# Sequence changes in a minibinder against a Bacteroidota sorting-domain protein

The target was the secretion system C-terminal sorting domain-containing protein from Bacteroidota.

Target sequence: MDKHLTVYPISTGDQLNVFATEELSCIRVMDMGGNVLTTTDNLHGKHDTMDIGSLPSATYIVEVTFQDKRTCRSVFVKM

Starting binder: SEELSDAEEISYFFKLLYALVEGNISDKEMEELQIHARRLQLKSAKDPKLAKKLRKKFEKIAKSGDEEALKKVVEEN

Predicted starting complex, target first:
């Protein structure tokens, strides 16, 4: 692995785009209290798009699970 | 930051995303990715045409689902 395991969420409008250095399996979006708000399973590839239009403007946690079962967390702001 | 046009900033931003996915992004480039991601987020909140342009580019990449799709988006601007 040329880089450490990394996930990079990019939020624009009602869309969250998640890019990663490893193959994705699952993405979970959580509020700052740790409550899971939405989950997308059965992913493949190093990128996925999620609709976050129902979420109020706030800071959220995104947790990804990779195909090898490792996990990584990051933070994003929905404007 | 730098005085880039929106088109130039978007092009550079997707080039940085390509470097990330390819596994060849430097620490300096990662920092720049964060800067430009935030700037484009803020600009798109105020500019529906920019928001639509970014959404279409991301959807194109997601539809194809690999680094070749990301490369094409970089090349197209």
């Amino acid at each position: 692995m040329d880089k450490h395991l990394t996930v990079y969420p990019i939020s624009t409008g009602d869309q969250l785009n998640v890019f990663a250095t490893e193959e994705l399996s699952c993405i979970r979006v959580m509020d700052m209290g740790g409550n899971v708000l939405t989950t997308t399973d059965n992913l493949h590839g190093k990128h996925d798009t999620m609709d976050i239009g129902s979420l109020p403007s706030a800071t959220y946690i995104v947790e990804v699970t990779f195909q090898d079962k490792r996990t990584c967390r990051s933070v994003f702001v929905k404007m | 930051s730098e005085e880039l046009s929106d088109a130039e900033e978007i092009s550079y931003f997707f080039k940085l995303l390509y470097a990330l996915v390819e596994g060849n992004i430097s620490d300096k480039e990662m920092e720049e990715l964060q800067i430009h991601a935030r700037r484009l987020q803020l600009k798109s909140a105020k500019d529906p045409k920019l928001a639509k342009k970014l959404r279409k580019k991301f959807e194109k990449i997601a539809k194809s689902g690999d680094e070749e799709a990301l490369k094409k988006v970089v090349e197209e601007n």

All structures and outcomes below are model predictions, and none was tested experimentally.

## 1. Q41Y

Assessed with Q41Y, the binder was predicted to underperform the starting design, which remained the incumbent. In binder helix 2, Gln41 had hydrogen-bonded to the backbone of target Ser11 and Val77 and packed against Ser11 and Met79. The tyrosine mutant could not be placed reliably, possibly because a bulky ring cannot reproduce the amide's bonds.

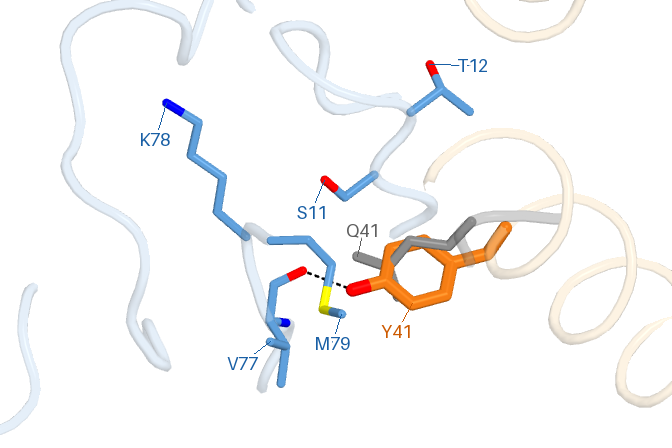
Binder change Q41Y, with the old side chain gray, the new one orange, and target residues including Ser11, Val77 and Met79 blue. In every panel, a dashed line is a polar contact in that particular model; a bond that most other predictions lack is treated as absent in the text.

## 2. Q41L

The predicted binding verdict for Q41L was a worsening. This mutant also lacked a dependable pose. Leucine is close to glutamine in size but has no polar group, suggesting that hydrogen bonding mattered here.

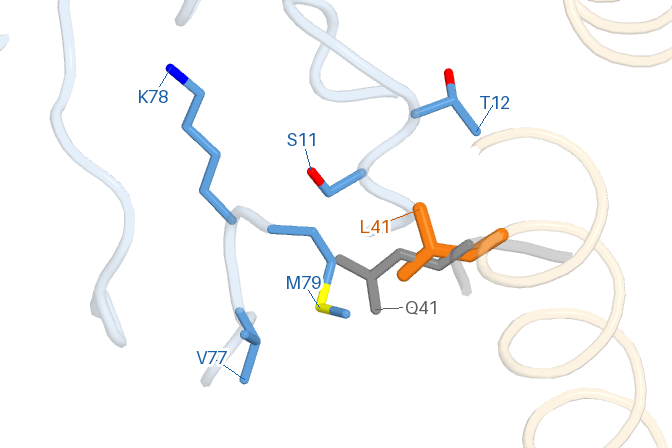
Q41L beside target Ser11, Val77 and Met79.

## 3. A37K

A37K scored as a large predicted gain and became the incumbent. In helix 2, Ala37 had touched only target Tyr8, whereas lysine also reached Ile10 and hydrogen-bonded to the Pro9 backbone. Its long stem and terminal amine plausibly suited a strand offering both nonpolar side chains and backbone oxygen. The pose shifted, bringing binder Leu17, Leu20 and Met30 against Tyr8 and removing the backbone hydrogen bond from binder Val21 to target Lys46.

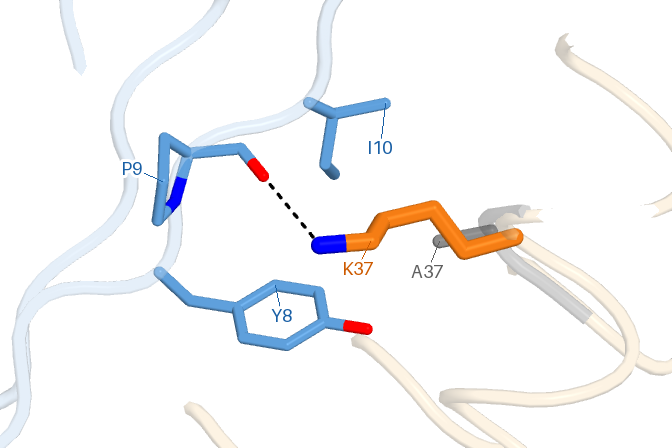
A37K with target Tyr8, Pro9 and Ile10.

## 4. Q34E

Computed binding was essentially unaltered by Q34E, which was not retained. Both glutamine and glutamate at this helix 2 position packed against target Tyr8 and hydrogen-bonded to it, consistent with either accepting a bond from its hydroxyl.

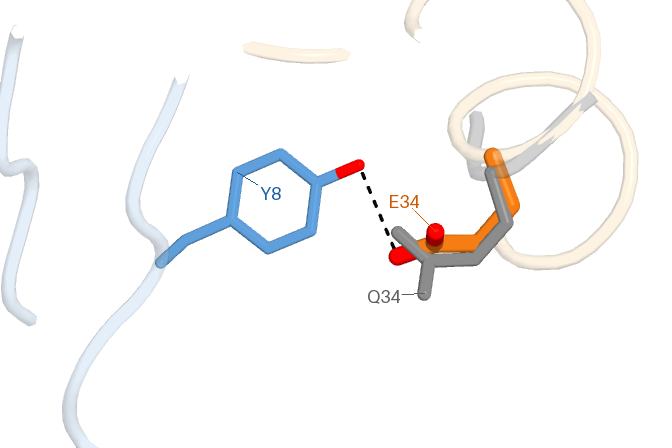
Q34E next to target Tyr8.

## 5. Q41V/A62V

The Q41V/A62V mutant was predicted to underperform the incumbent by a wide margin. Binder Val41 lost glutamine's bonds to the target backbone and only grazed Ile10, Ser11, Thr12 and Met79. In helix 3, position 62 exchanged target Thr49 for His47, while binder Asp66 gained contact with target Lys46. The missing hydrogen bonds fitted the earlier Gln41 results, although neither change was tested alone.

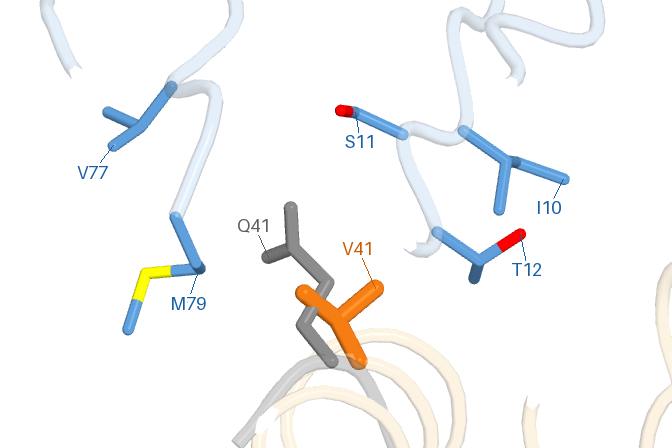
Q41V with target Ile10, Ser11, Thr12, Val77 and Met79.

## 6. L20F

Predicted binding improved with L20F, and the change was carried forward. In helix 1, Leu20 had contacted only target Tyr8. Phenylalanine covered target Leu5 through Tyr8 and Phe19 through Thr21, so its broad ring probably helped by bridging these segments. The gain came despite the loss of binder Gln41's bond to target Val77.

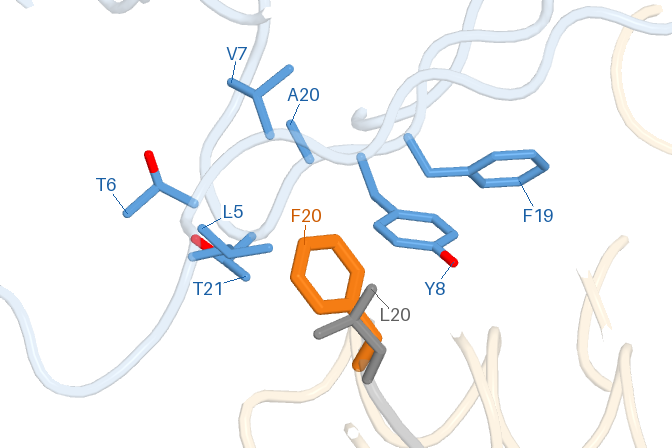
L20F among target Leu5 through Tyr8 and Phe19 through Thr21.

## 7. M30K

M30K scored as a large predicted loss. In helix 2, Met30 had rested against target Leu5 and Tyr8, whereas lysine touched target Met1 and hydrogen-bonded to the Lys3 backbone. These contacts near the chain's end apparently could not replace methionine's nonpolar packing.

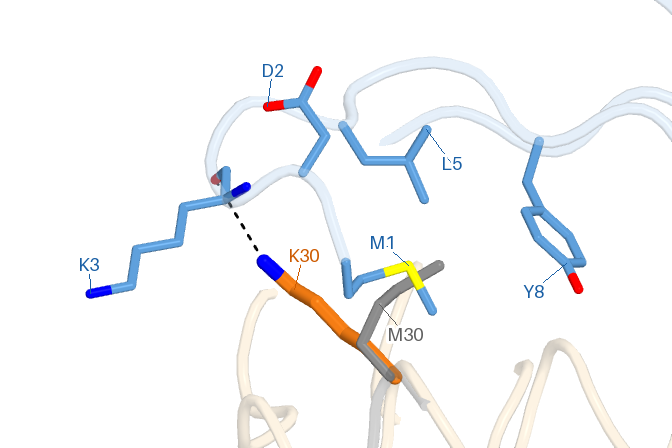
M30K with target Met1, Lys3, Leu5 and Tyr8.

## 8. Q34E/R55H

Tighter binding was computed for Q34E/R55H, and both changes entered the incumbent. Binder Glu34 kept the hydrogen bond to target Tyr8 but lost the packing. In helix 3, Arg55 had touched target Gln15. Histidine preserved that contact, packed against target Thr12 and hydrogen-bonded to both its backbone and side chain.

The compact polar ring was the likelier source of the gain, since Q34E had been neutral in an earlier background, but R55H was not examined alone.

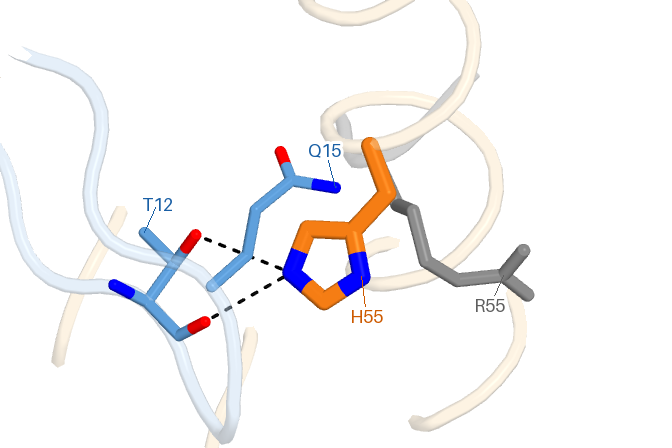
R55H beside target Thr12 and Gln15.

## 9. A45L/D66A

With A45L/D66A, the binder was predicted to perform like the incumbent, and neither change was kept. In helix 2, Leu45 reached target Met79, where alanine had made no persistent contact. Position 66 in helix 4 had no stable target partner before or after. Binder Lys37 lost its bond to target Pro9, perhaps offsetting the added packing.

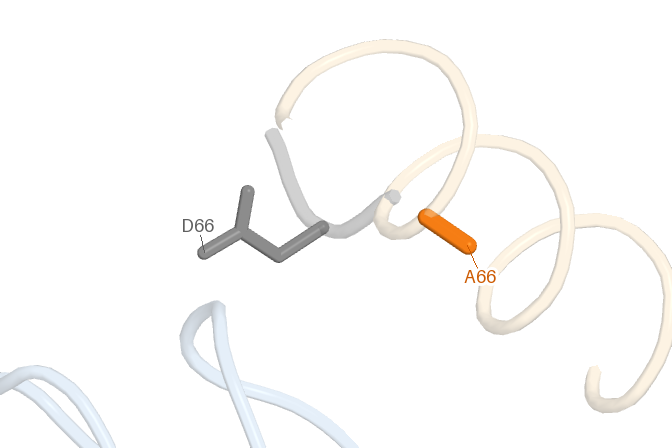
D66A, with the old binder overlaid on the new pose and no target residue near enough to draw.

## 10. L17F

The predicted binding verdict for L17F was a sharp worsening. In helix 1, phenylalanine contacted target Tyr8, Ile10 and Phe19 as leucine had, but the pose moved. Binder Phe20 lost target Thr6, Val7 and Phe19. In exchange, binder Gln41 and Ala45 met target Met79, and binder Ser44 bonded to the target Gly13 backbone. The larger ring may have levered Phe20 out of its more valuable position.

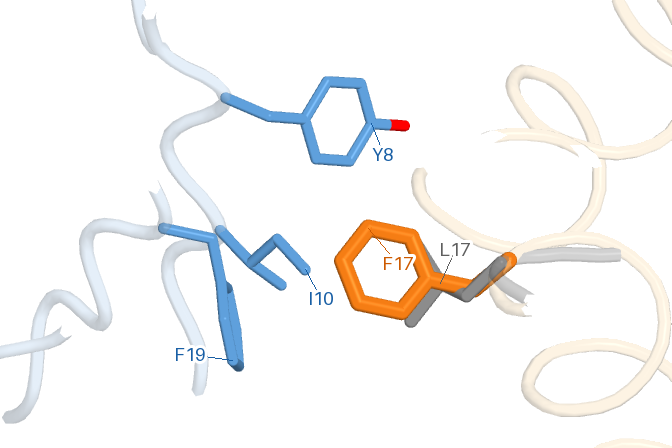
L17F with target Tyr8, Ile10 and Phe19, the old binder overlaid on the new pose.

## 11. E9L/M30K

E9L/M30K scored as a predicted loss. Position 9 in helix 1 made no lasting target contact with either side chain. Binder Lys30 gave up methionine's packing on target Leu5 and Tyr8 and merely brushed Lys3 and Leu5. Given its earlier result alone, M30K was the probable cause.

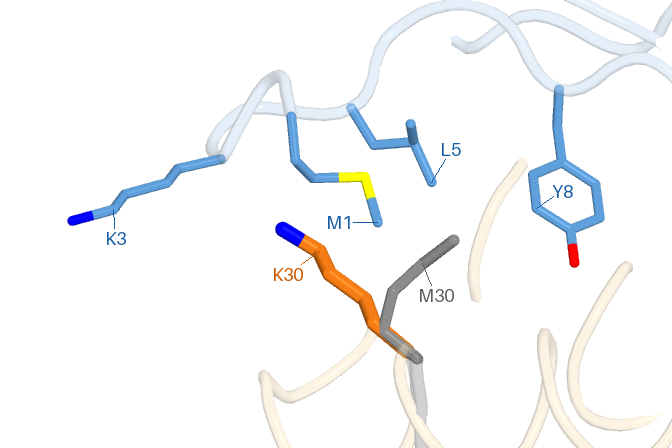
M30K near target Met1, Lys3, Leu5 and Tyr8.

## 12. S11A

Computed binding stayed about the same with S11A, and the incumbent stood. Neither serine nor alanine at this position in binder helix 1 consistently engaged the target.

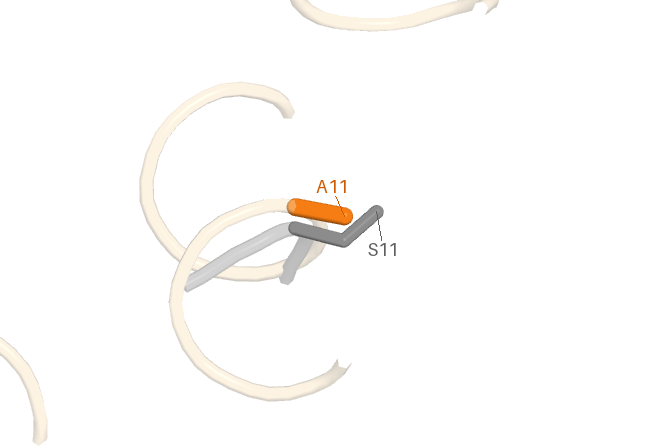
Binder change S11A, with no target residue close enough to show.

## 13. A45L

Assessed alone, A45L was predicted to fall far below the incumbent. Leucine again added contact with target Met79, but the binder shifted. Its Phe13 and Leu17 lost target Ile10, and its Phe20 lost target Val7. New contacts joined binder Phe13 to target Tyr8, Phe20 to target His4, and the Val21 backbone to target Lys46.

Reduced packing on Ile10 may have caused the loss. The contacts did not explain why the same change had been tolerated alongside D66A.

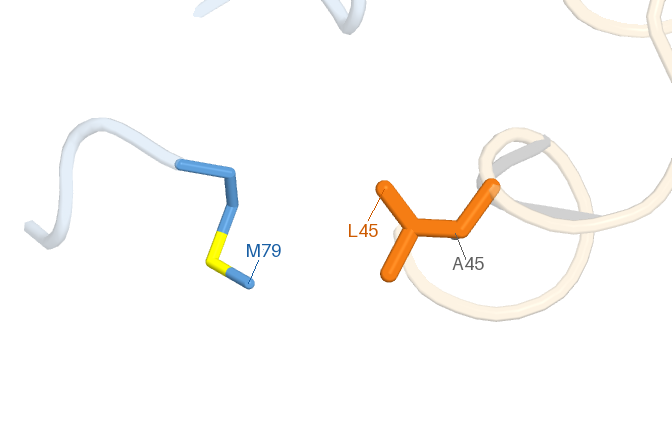
A45L with target Met79, the old binder overlaid on the new pose.

## 14. L17Y

Predicted binding worsened greatly with L17Y. Binder Leu17 had sat against target Tyr8, Ile10 and Phe19, whereas the mutant gave no trustworthy pose. Together with L17F, this suggested that aromatic rings fitted poorly here, and burying a hydroxyl may have added a penalty.

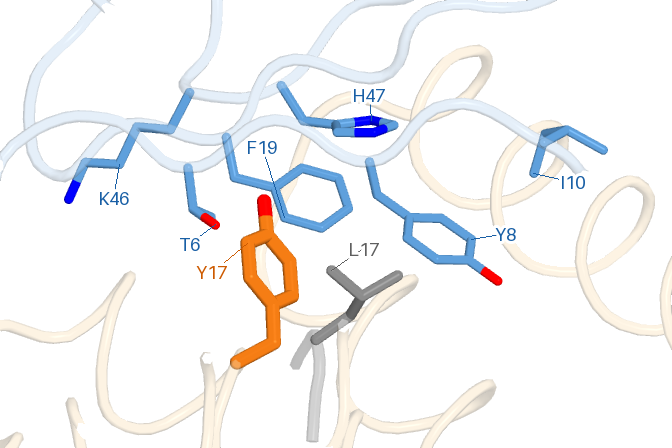
L17Y with target residues including Tyr8, Ile10 and Phe19.

## 15. L33E

L33E scored as a large predicted loss. In helix 2, Leu33 had packed against target Tyr8, and with glutamate the binder's placement became uncertain. Replacing a nonpolar partner of the ring with a carboxylate was probably unfavorable, since charged groups are costly to remove from water.

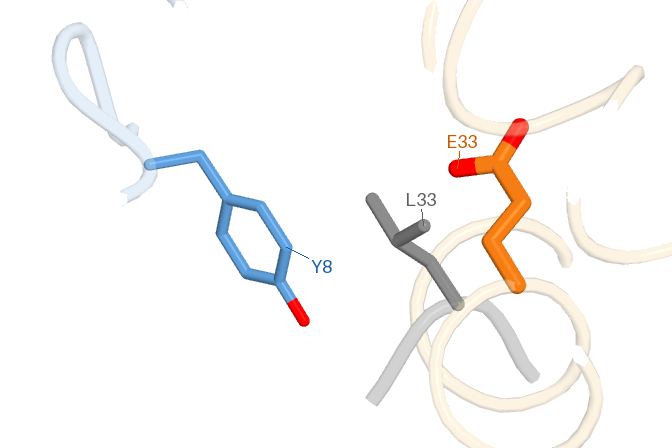
L33E beside target Tyr8, the mutant overlaid on the earlier design's pose.

## 16. I61V

Essentially unaltered binding was computed for I61V, which was not adopted. In helix 3, the shorter valine kept contact with target His47 but lost Phe19. That contact appeared dispensable, perhaps because other binder residues also covered the ring.

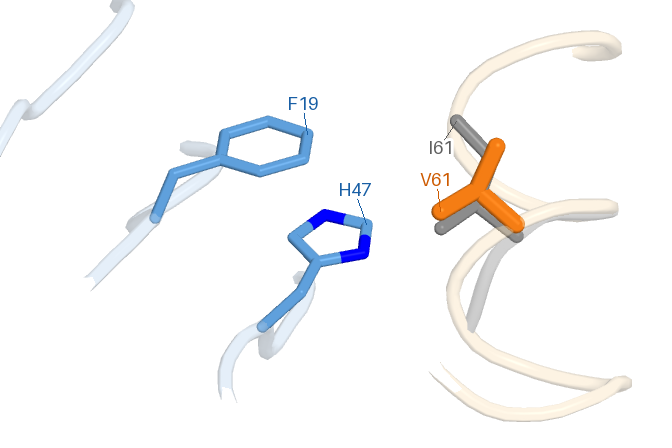
I61V with target Phe19 and His47.

## 17. V21A/L33R

The V21A/L33R mutant was predicted to underperform the incumbent severely. In helix 1, Val21 had packed against target Phe19 and Lys46, whereas alanine scarcely reached Lys46. Binder Arg33 lost target Tyr8 and found no stable partner, although binder Phe13 gained contact with Tyr8. Lost packing at either changed position could have been responsible.

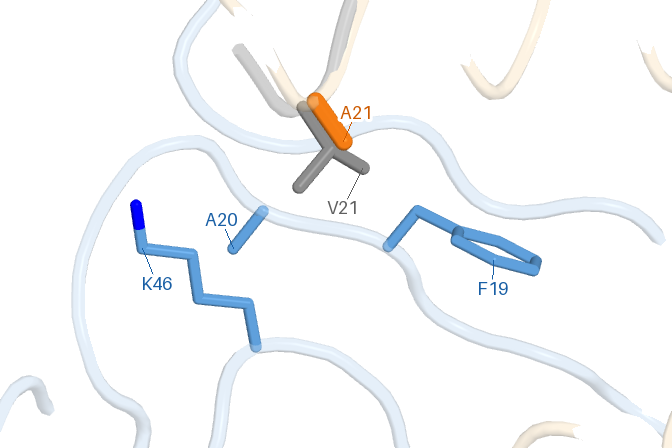
V21A with target Phe19, Ala20 and Lys46.

## Final design and target preferences

The best design was mutant 8, carrying L20F/Q34E/A37K/R55H. It was predicted to bind far better than the starting design, and its interface was modelled with confidence.

Final binder: SEELSDAEEISYFFKLLYAFVEGNISDKEMEELEIHKRRLQLKSAKDPKLAKKLHKKFEKIAKSGDEEALKKVVEEN

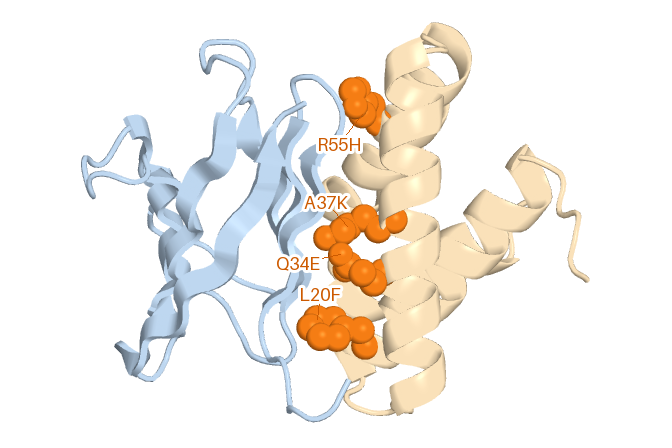
The final complex, with the target pale blue, the binder pale orange and side chains that differ from the start as orange spheres.

The predictions favored nonpolar coverage of the target's strand residues Tyr8, Ile10 and Phe19. On the binder, this meant a broad aromatic ring at position 20, leucine at 17 and 33, and methionine at 30. Binder Phe13, Val21, Phe58 and Leu70 also packed on this surface, but their individual contributions were not tested.

The predictions also favored side chains that could hydrogen-bond to the target backbone from Pro9 to Thr12: lysine at binder position 37, glutamine at 41 and probably histidine at 55. Binder position 34 accepted glutamine or glutamate, 61 accepted isoleucine or valine, and 11 accepted serine or alanine.

The binder changes predicted to be worth avoiding were aromatic rings at 17, lysine at 30, charge at 33, replacement of Gln41 with nonpolar or aromatic residues, and leucine at 45 on its own. Added contacts tended not to help when they came at the expense of the central nonpolar packing.